Mutating a nanobody against ribosomal protein uS8

An isoleucine, flanked in sequence by an arginine and a tyrosine, offers a greasy side chain on one strand of the target, small ribosomal subunit protein uS8. Nearby lie a charge-rich helix and an acidic loop. The binder was a 124-residue nanobody, numbered here sequentially rather than by an antibody scheme.

Target sequence: MMTDPIADLFTRIRNGLMVRHPRVDVPGSKMKARIVEILKEEGYIKNFRIYEDDLQGIIRIYLKYAGDKPVIRGIKRVSKPGRRNYVKRDEIPKVLNGLGLAILSTSSGVMTDEKCREKGVGGEVLGLVW

Starting nanobody: QVQLVESGGGLVQAGGSLRLSCAASRRTISRYNMAWFRQAPGKEREFVAKISYDGGSTTYGDSVKGRFTISRDNAEYLVYLQMDSLKPEDTAVYYCAAIFWLNPSVKEEYYQYWGQGTQVTVSS

The two are predicted to dock like this:
């Protein structure tokens, strides 16, 4: 039984990048799929594909490199089950002075810190990517 | 493998209404988010509407919000697009498409199964 599926997602991405794998697979969930979609939209991954199966499906994440260097330099879990991290709109973290991003779960859906500031909403900080 | 067949296209006057249907192969429709896309001559295919696998969520393209309604009947393996207040710019080939329920995307590149399309022509 997995207690923090988002932390598992981040760990699999991090481990794949460390050994320069072209892709990683993770067990599917709606939250993971949305996070991975954001990473694609923000240019941190090359692409993703979801393979259906009889269960929850598999998310295949195609990792992105510039030359030999991973485009994702770091990825960190913030809010965890049993210890959530919520912020107001004026408390949203700024990652690397805006060169990275935070991913938040809000009443209007999962989005980036930049989008949260544009919409004037706060939320639960799921993780940071830089 | 999912097979999708659209029907209900045709010629209609501006301001009129038309209902498109999409018949899906048995048992597969309930595991898929379903969508309609359209392609006008000389244009790229564009997203029209999406309905979640269980019918609990819908999303609409900006150009059709308030005029089009997507619905589904999983027991009959059908998806519908009710098109009201039709305009000449709605003229296009309309495609039914399916994506595994887990994928939240409205981007056509992620949709796995496609019908062959049905023509809708709106005359002024």
């Amino acid at each position: 039984m997995m207690t923090d599926p988002i932390a598992d997602l981040f760990t699999r991405i991090r481990n794949g990048l460390m050994v320069r794998h072209p892709r990683v697979d993770v067990p599917g969930s709606k939250m993971k799929a949305r996070i991975v979609e954001i990473l694609k939209e923000e240019g941190y991954i090359k692409n993703f594909r979801i393979y259906e199966d009889d269960l929850q499906g598999i998310i295949r994440i195609y990792l992105k490199y510039a030359g030999d260097k991973p485009v994702i330099r770091g990825i960190k879990r913030v809010s965890k089950p049993g210890r959530r991290n919520y912020v107001k709109r004026d408390e949203i973290p700024k990652v690397l002075n805006g060169l990275g991003l935070a991913i938040l779960s809000t009443s209007s859906g999962v989005m980036t810190d930049e989008k949260c500031r544009e919409k004037g909403v706060g939320g639960e900080v799921l993780g940071l990517v830089w | 493998q999912v097979q999708l067949v659209e029907s209900g296209g045709g010629l209609v006057q501006a301001g009129g209404s038309l209902r498109l249907s999409c018949a899906a192969s048995r048992r597969t429709i309930s595991r898929y988010n379903m969508a309609w896309f359209r392609q006008a001559p000389g244009k790229e295919r564009e997203f029209v509407a999406k309905i979640s696998y269980d019918g609990g969520s819908t999303t609409y393209g900006d150009s059709v919000k308030g005029r089009f309604t997507i619905s589904r009947d999983n027991a009959e393996y059908l998806v519908y697009l009710q098109m009201d207040s039709l305009k000449p710019e709605d003229t296009a080939v309309y495609y039914c498409a399916a994506i595994f329920w887990l994928n939240p995307s409205v981007k056509e590149e992620y949709y796995q199964y496609w019908g062959q399309g049905t023509q809708v022509t709106v005359s002024s």

All structures and outcomes here were computed, and none was measured. Each variant was built on the running best and compared with it, beginning with the starting nanobody, which the model could not place reliably on the target.

The first variant changed leucine 102 to phenylalanine and glutamine 112 to asparagine, both in the binder's CDR3, and predicted binding worsened. Neither parent nor variant settled into a dependable position, so no contacts could explain the decline.

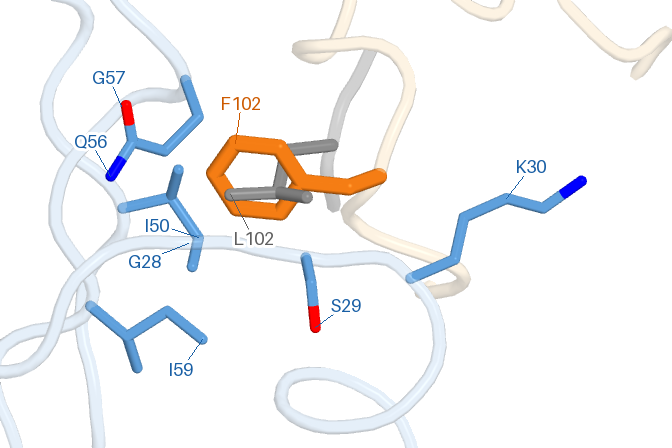
Leucine 102 to phenylalanine near target Ile50 and Gln56, with the old side chain gray, the new one orange and target residues blue. These views use one predicted model apiece and draw its polar contacts as dashes; only those that persist from model to model count as bonds in the text.

With phenylalanine 100 to tyrosine and leucine 102 to phenylalanine, the binder ranked below the running best in the predictions. These CDR3 mutations added a hydroxyl and a ring, but the binder's placement remained uncertain and the cause unclear.

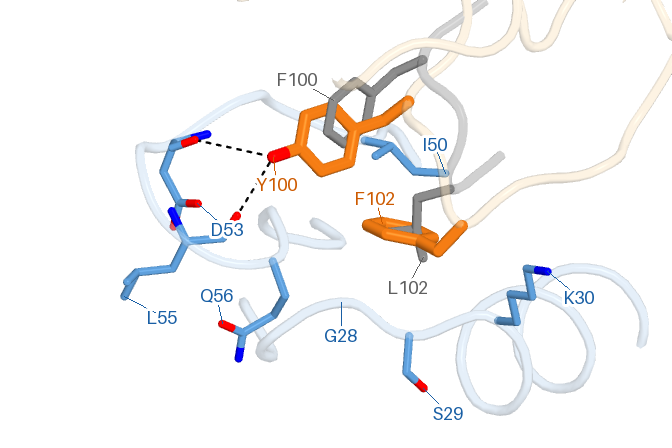
Phenylalanine 100 to tyrosine and leucine 102 to phenylalanine, near target Ile50, Asp53 and Leu55.

Modelled binding by the leucine 102 to phenylalanine variant trailed that of the running best. This isolated the mutation shared by the earlier variants and suggested that the larger side chain was itself unhelpful, although there was no trustworthy complex to show why.

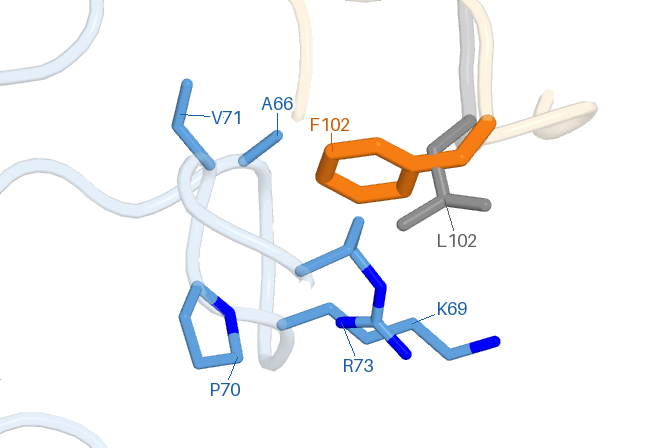
Leucine 102 to phenylalanine near target Lys69, Pro70 and Val71, with the old binder laid onto the new pose.

Next came tyrosine 32 to phenylalanine in CDR1, with asparagine 103 to phenylalanine and proline 104 to aspartate in CDR3, and predicted affinity improved greatly. A well-defined complex emerged. The binder's Phe103 nestled between the target's helix (Ala33, Arg34, Glu37) and strand (Phe48, Ile50), where a ring could bury nonpolar surface. Asp104 formed a salt bridge and a backbone hydrogen bond with target Arg34, while Phe32 rested against target Glu52. The credit could not be divided among the mutations, and all three were carried forward.

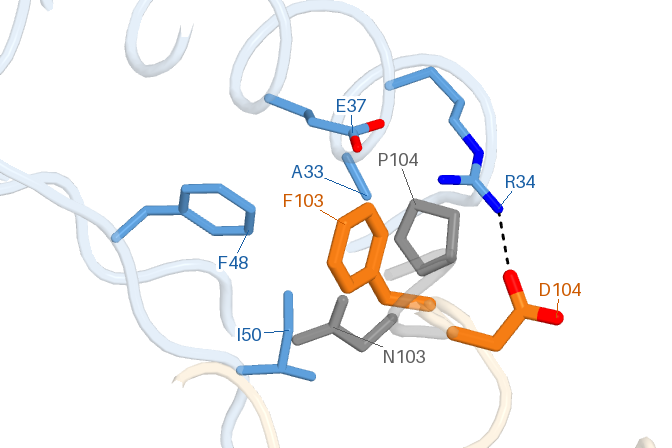
Asparagine 103 to phenylalanine and proline 104 to aspartate, beside target Arg34, Phe48 and Ile50.

Taken together, arginine 31 to tyrosine, isoleucine 99 to arginine and glutamate 109 to aspartate appeared to disfavor binding strongly in the model. The binder's Arg31, in CDR1, had hydrogen-bonded to the backbone of target Asp53 and Leu55. In CDR3, Ile99 had touched target Ile50, and Glu109 had paired with target Lys40. The variant had no reliable placement, and the lost arginine, the charge beside Ile50 or the shorter acid could each have been responsible.

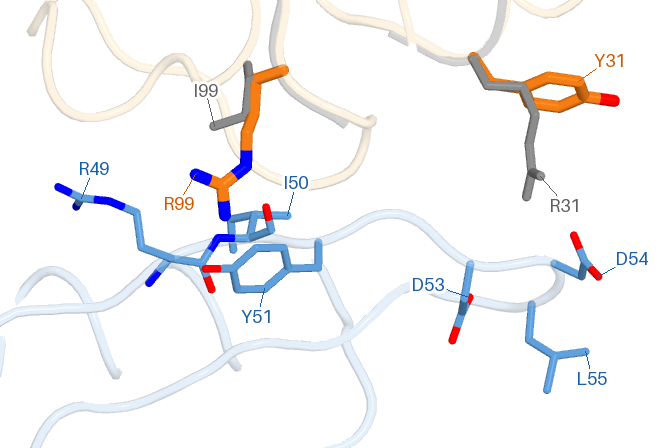
Arginine 31 to tyrosine and isoleucine 99 to arginine, laid onto the earlier pose near target Ile50, Asp53 and Leu55.

On mutating tyrosine 110 to valine in CDR3, predicted binding worsened sharply. The tyrosine had hydrogen-bonded to target Lys40 and leaned against target Phe48. Valine has neither the polar group nor the reach, which probably explained why the complex became uncertain.

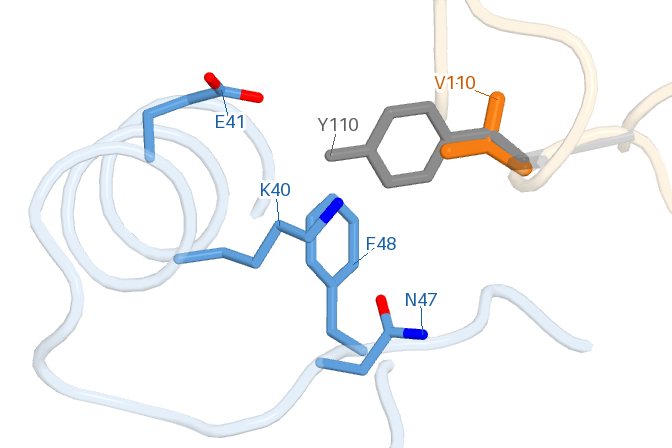
Tyrosine 110 to valine, laid onto the earlier pose beside target Lys40 and Phe48.

With isoleucine 99 to histidine, phenylalanine 100 to leucine and glutamate 109 to tryptophan, the binder was expected to rank far below the running best. Phe100 had lain against target Glu52 and Gly57. This variant removed that ring, put a polar group where Ile99 had met target Ile50, and gave up the charge facing target Lys40. No clear arrangement survived to single out a cause.

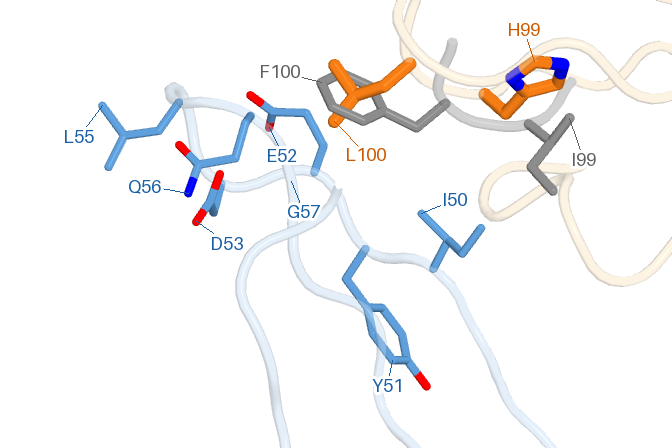
Isoleucine 99 to histidine and phenylalanine 100 to leucine, near target Ile50, Glu52 and Gly57.

Computed binding by the tyrosine 110 to methionine variant fell far behind that of the running best, again without a dependable complex. Methionine is longer and more flexible than valine, yet it too was a poor substitute. Hydrophobicity alone was apparently insufficient beside target Lys40 and Phe48, and the position seemed to need the ring, the hydroxyl or both.

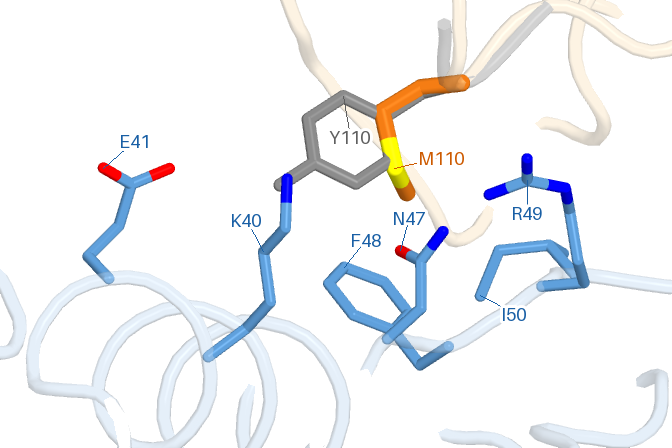
Tyrosine 110 to methionine, laid onto the earlier pose beside target Lys40 and Phe48.

The next variant combined phenylalanine 100 to arginine with leucine 102 to histidine, and predicted affinity dropped steeply. Leu102 had touched target Gly28, Ile50 and Gly57, adjoining the patch under Phe100. Making both binder residues polar plausibly spoiled this snug fit despite the acids nearby, though the variant's own contacts were unresolved.

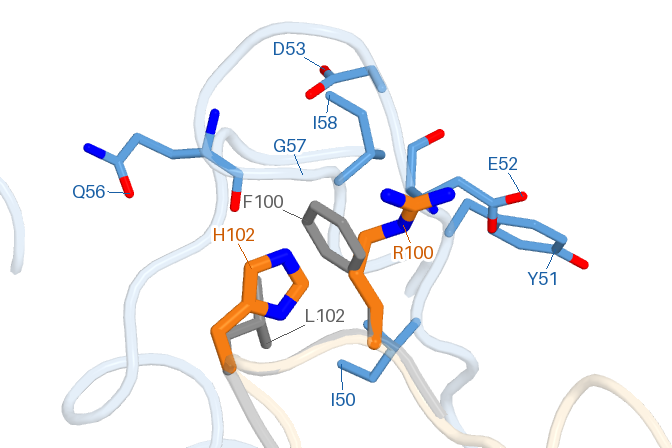
Phenylalanine 100 to arginine and leucine 102 to histidine, laid onto the earlier pose near target Ile50, Glu52 and Gly57.

As a pair, phenylalanine 103 to tyrosine and lysine 107 to aspartate appeared highly unfavorable for modelled binding. The binder's Lys107, in CDR3, had formed a salt bridge with target Glu41, which an aspartate would be expected to repel. The added hydroxyl might also have crowded the niche by target Phe48 and Ile50. The binder lost its defined position, and the two effects could not be separated.

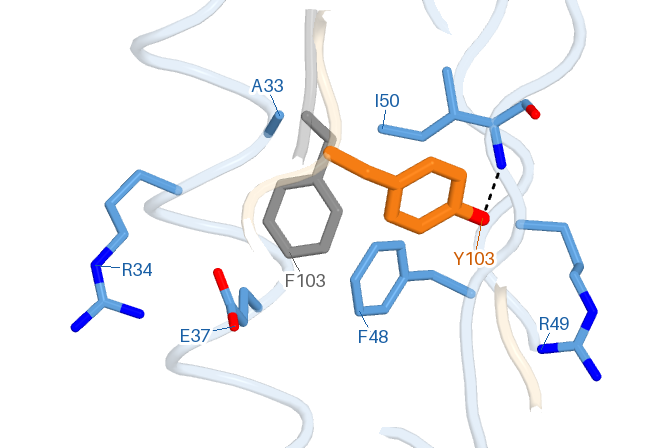
Phenylalanine 103 to tyrosine among target Ala33, Arg34, Phe48 and Ile50.

With only glutamine 112 to asparagine, predicted binding improved. The glutamine had hydrogen-bonded to target Glu52 and the backbone of Ile50. Asparagine kept the backbone bond and exchanged Glu52 for Arg49, while the binder's Glu109 gained a backbone hydrogen bond with Arg49 too. The shorter amide may have let CDR3 sit more neatly along the strand. This mutation, previously seen only alongside Phe102 in a poorly placed binder, was kept.

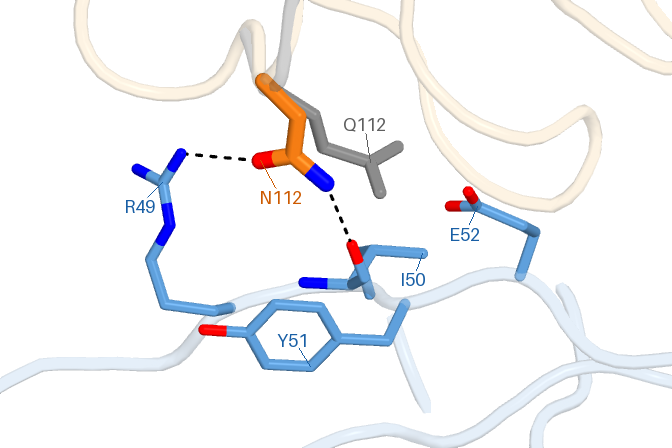
Glutamine 112 to asparagine along target Arg49, Ile50 and Glu52.

Carrying aspartate 104 to tyrosine and tyrosine 113 to glutamate, the binder ranked far below the running best in the calculations. The first mutation removed the charge that had paired with target Arg34. The second replaced a CDR3 ring that had touched and hydrogen-bonded to target Glu52 with a like charge. Either could have accounted for the loss of a credible complex.

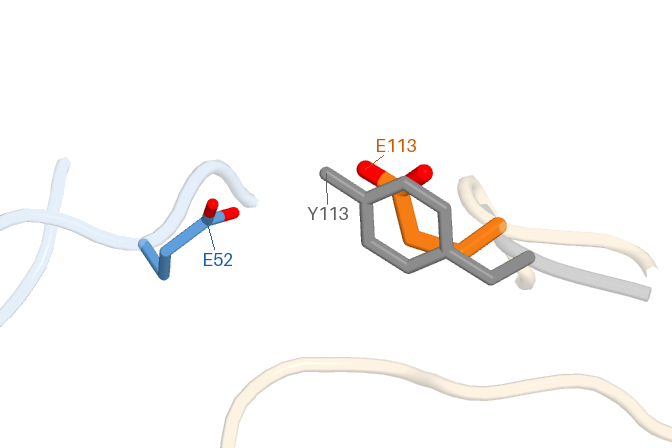
Tyrosine 113 to glutamate beside target Glu52.

Predicted binding by the variant with arginine 31 to isoleucine and asparagine 112 to tryptophan lagged far behind that of the running best. Isoleucine's side chain cannot hydrogen-bond to the target backbone at Asp53 and Leu55, and tryptophan was probably too bulky for the amide's place by target Arg49 and Ile50. With the placement uncertain, neither could be blamed alone.

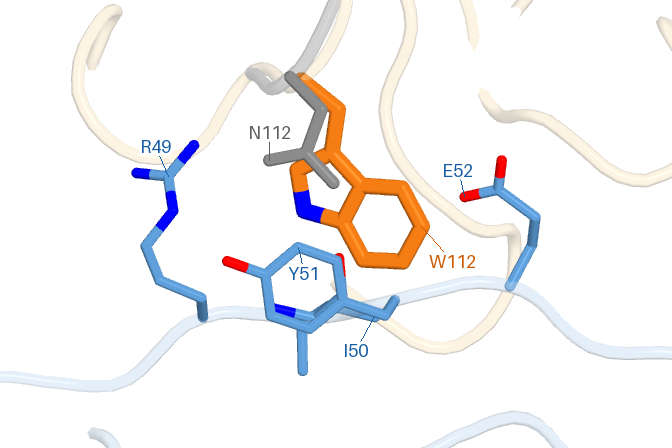
Asparagine 112 to tryptophan, laid onto the earlier pose along target Arg49 and Ile50.

Then came tyrosine 53 to aspartate in CDR2 and leucine 102 to valine, and computed affinity improved. The binder's residue 53 made no lasting contact before or after. Val102 stayed against target Ile50 and met Ser29 instead of Gly28 and Gly57, while the binder's Phe100 and Trp101 both gained contact with target Gln56. A smaller side chain perhaps let the loop settle closer, but an indirect effect of the aspartate could not be excluded. Both mutations were carried forward.

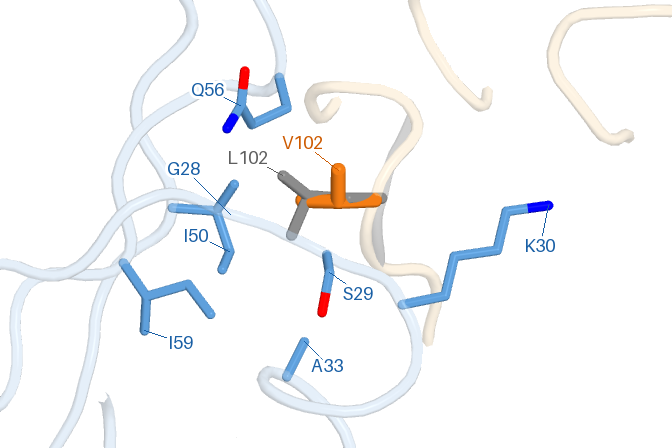
Leucine 102 to valine near target Ser29, Ile50 and Gln56.

Taken on its own, phenylalanine 103 to asparagine appeared to disfavor binding heavily in the predictions. Restoring the starting residue left the model unable to place the binder, even with Phe32 and Asp104 present. A small amide presumably could not fill the space between target Ala33, Phe48 and Ile50, which argued that the ring was central to the interface.

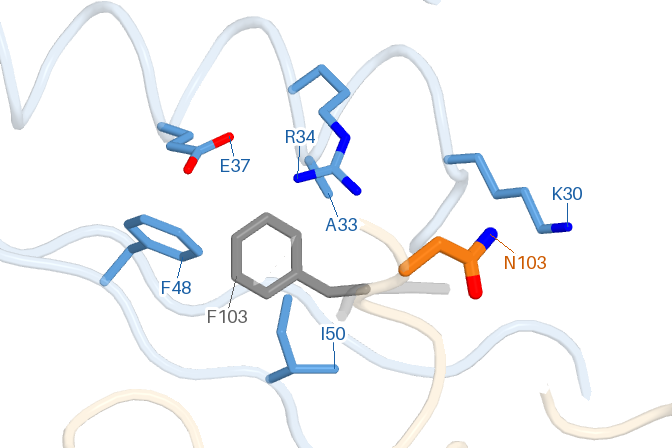
Phenylalanine 103 to asparagine, laid onto the earlier pose among target Ala33, Phe48 and Ile50.

For phenylalanine 100 to tyrosine alone, modelled binding worsened. The ring still lay against target Glu52, Gln56 and Gly57, and the tyrosine gained hydrogen bonds to the backbone of Asp53 and Leu55. However, the binder's Arg31 lost its bond to Asp53. The hydroxyl seemed to compete with the arginine, a reminder that a new hydrogen bond can cost an existing one.

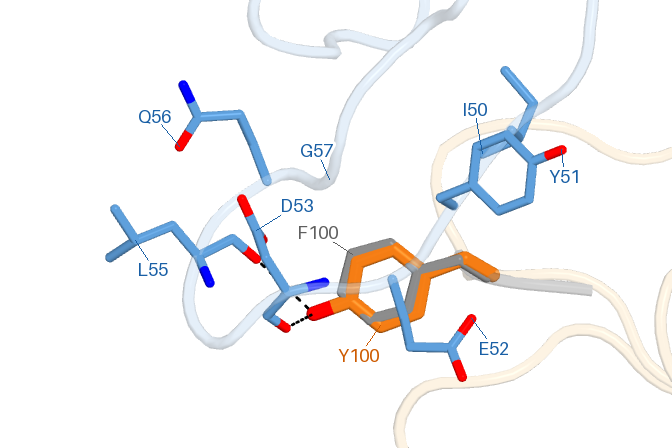
Phenylalanine 100 to tyrosine beside target Asp53, Leu55 and Gln56.

With phenylalanine 32 to tryptophan, phenylalanine 100 to lysine and aspartate 104 to tryptophan, the binder was predicted to rank far below the running best. The variant enlarged one ring beside target Glu52, replaced another with a flexible charge and removed the acid facing target Arg34. No convincing complex remained to tell these effects apart.

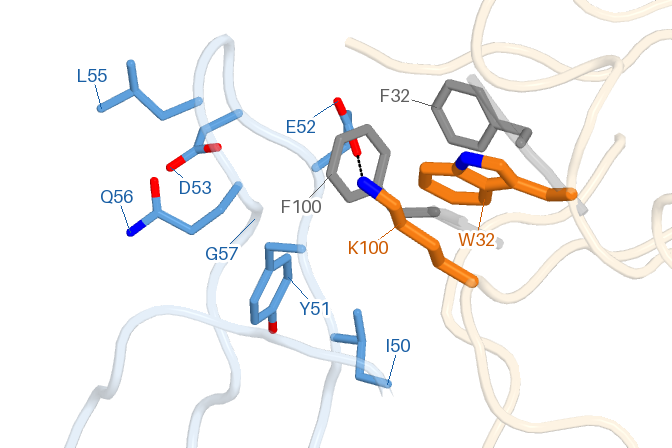
Phenylalanine 32 to tryptophan and phenylalanine 100 to lysine, near target Glu52, Gln56 and Gly57.

The overall best design carried Phe32, Asp53, Val102, Phe103, Asp104 and Asn112. It was predicted to bind far better than the start, through a confidently modelled interface.

Final nanobody: QVQLVESGGGLVQAGGSLRLSCAASRRTISRFNMAWFRQAPGKEREFVAKISDDGGSTTYGDSVKGRFTISRDNAEYLVYLQMDSLKPEDTAVYYCAAIFWVFDSVKEEYYNYWGQGTQVTVSS

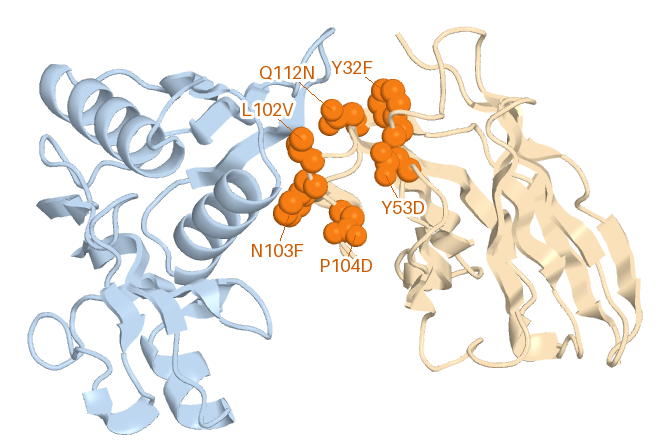
The final complex, with the target pale blue, the binder pale orange and side chains that differ from the start as orange spheres.

Against this target, the predictions favored a CDR3 with a nonpolar core around the target's Ile50. Single mutations gave the firmest guidance: phenylalanine at binder position 103 between helix and strand, tyrosine at 110 against target Lys40 and Phe48, asparagine at 112 along the strand, and phenylalanine rather than tyrosine at 100. Combined mutations more tentatively supported compact aliphatic residues at 99 and 102, acids at 104 and 109 for target Arg34 and Lys40, Arg31 for the target's loop backbone, and Phe32 and Tyr113 against target Glu52. Trp101, never varied, covered target Lys30 and Gln56. The predictions argued against polar or charged residues in the core, extra bulk at 102 or 112, acids facing the target's glutamates, and hydrogen bonds that merely displaced existing ones.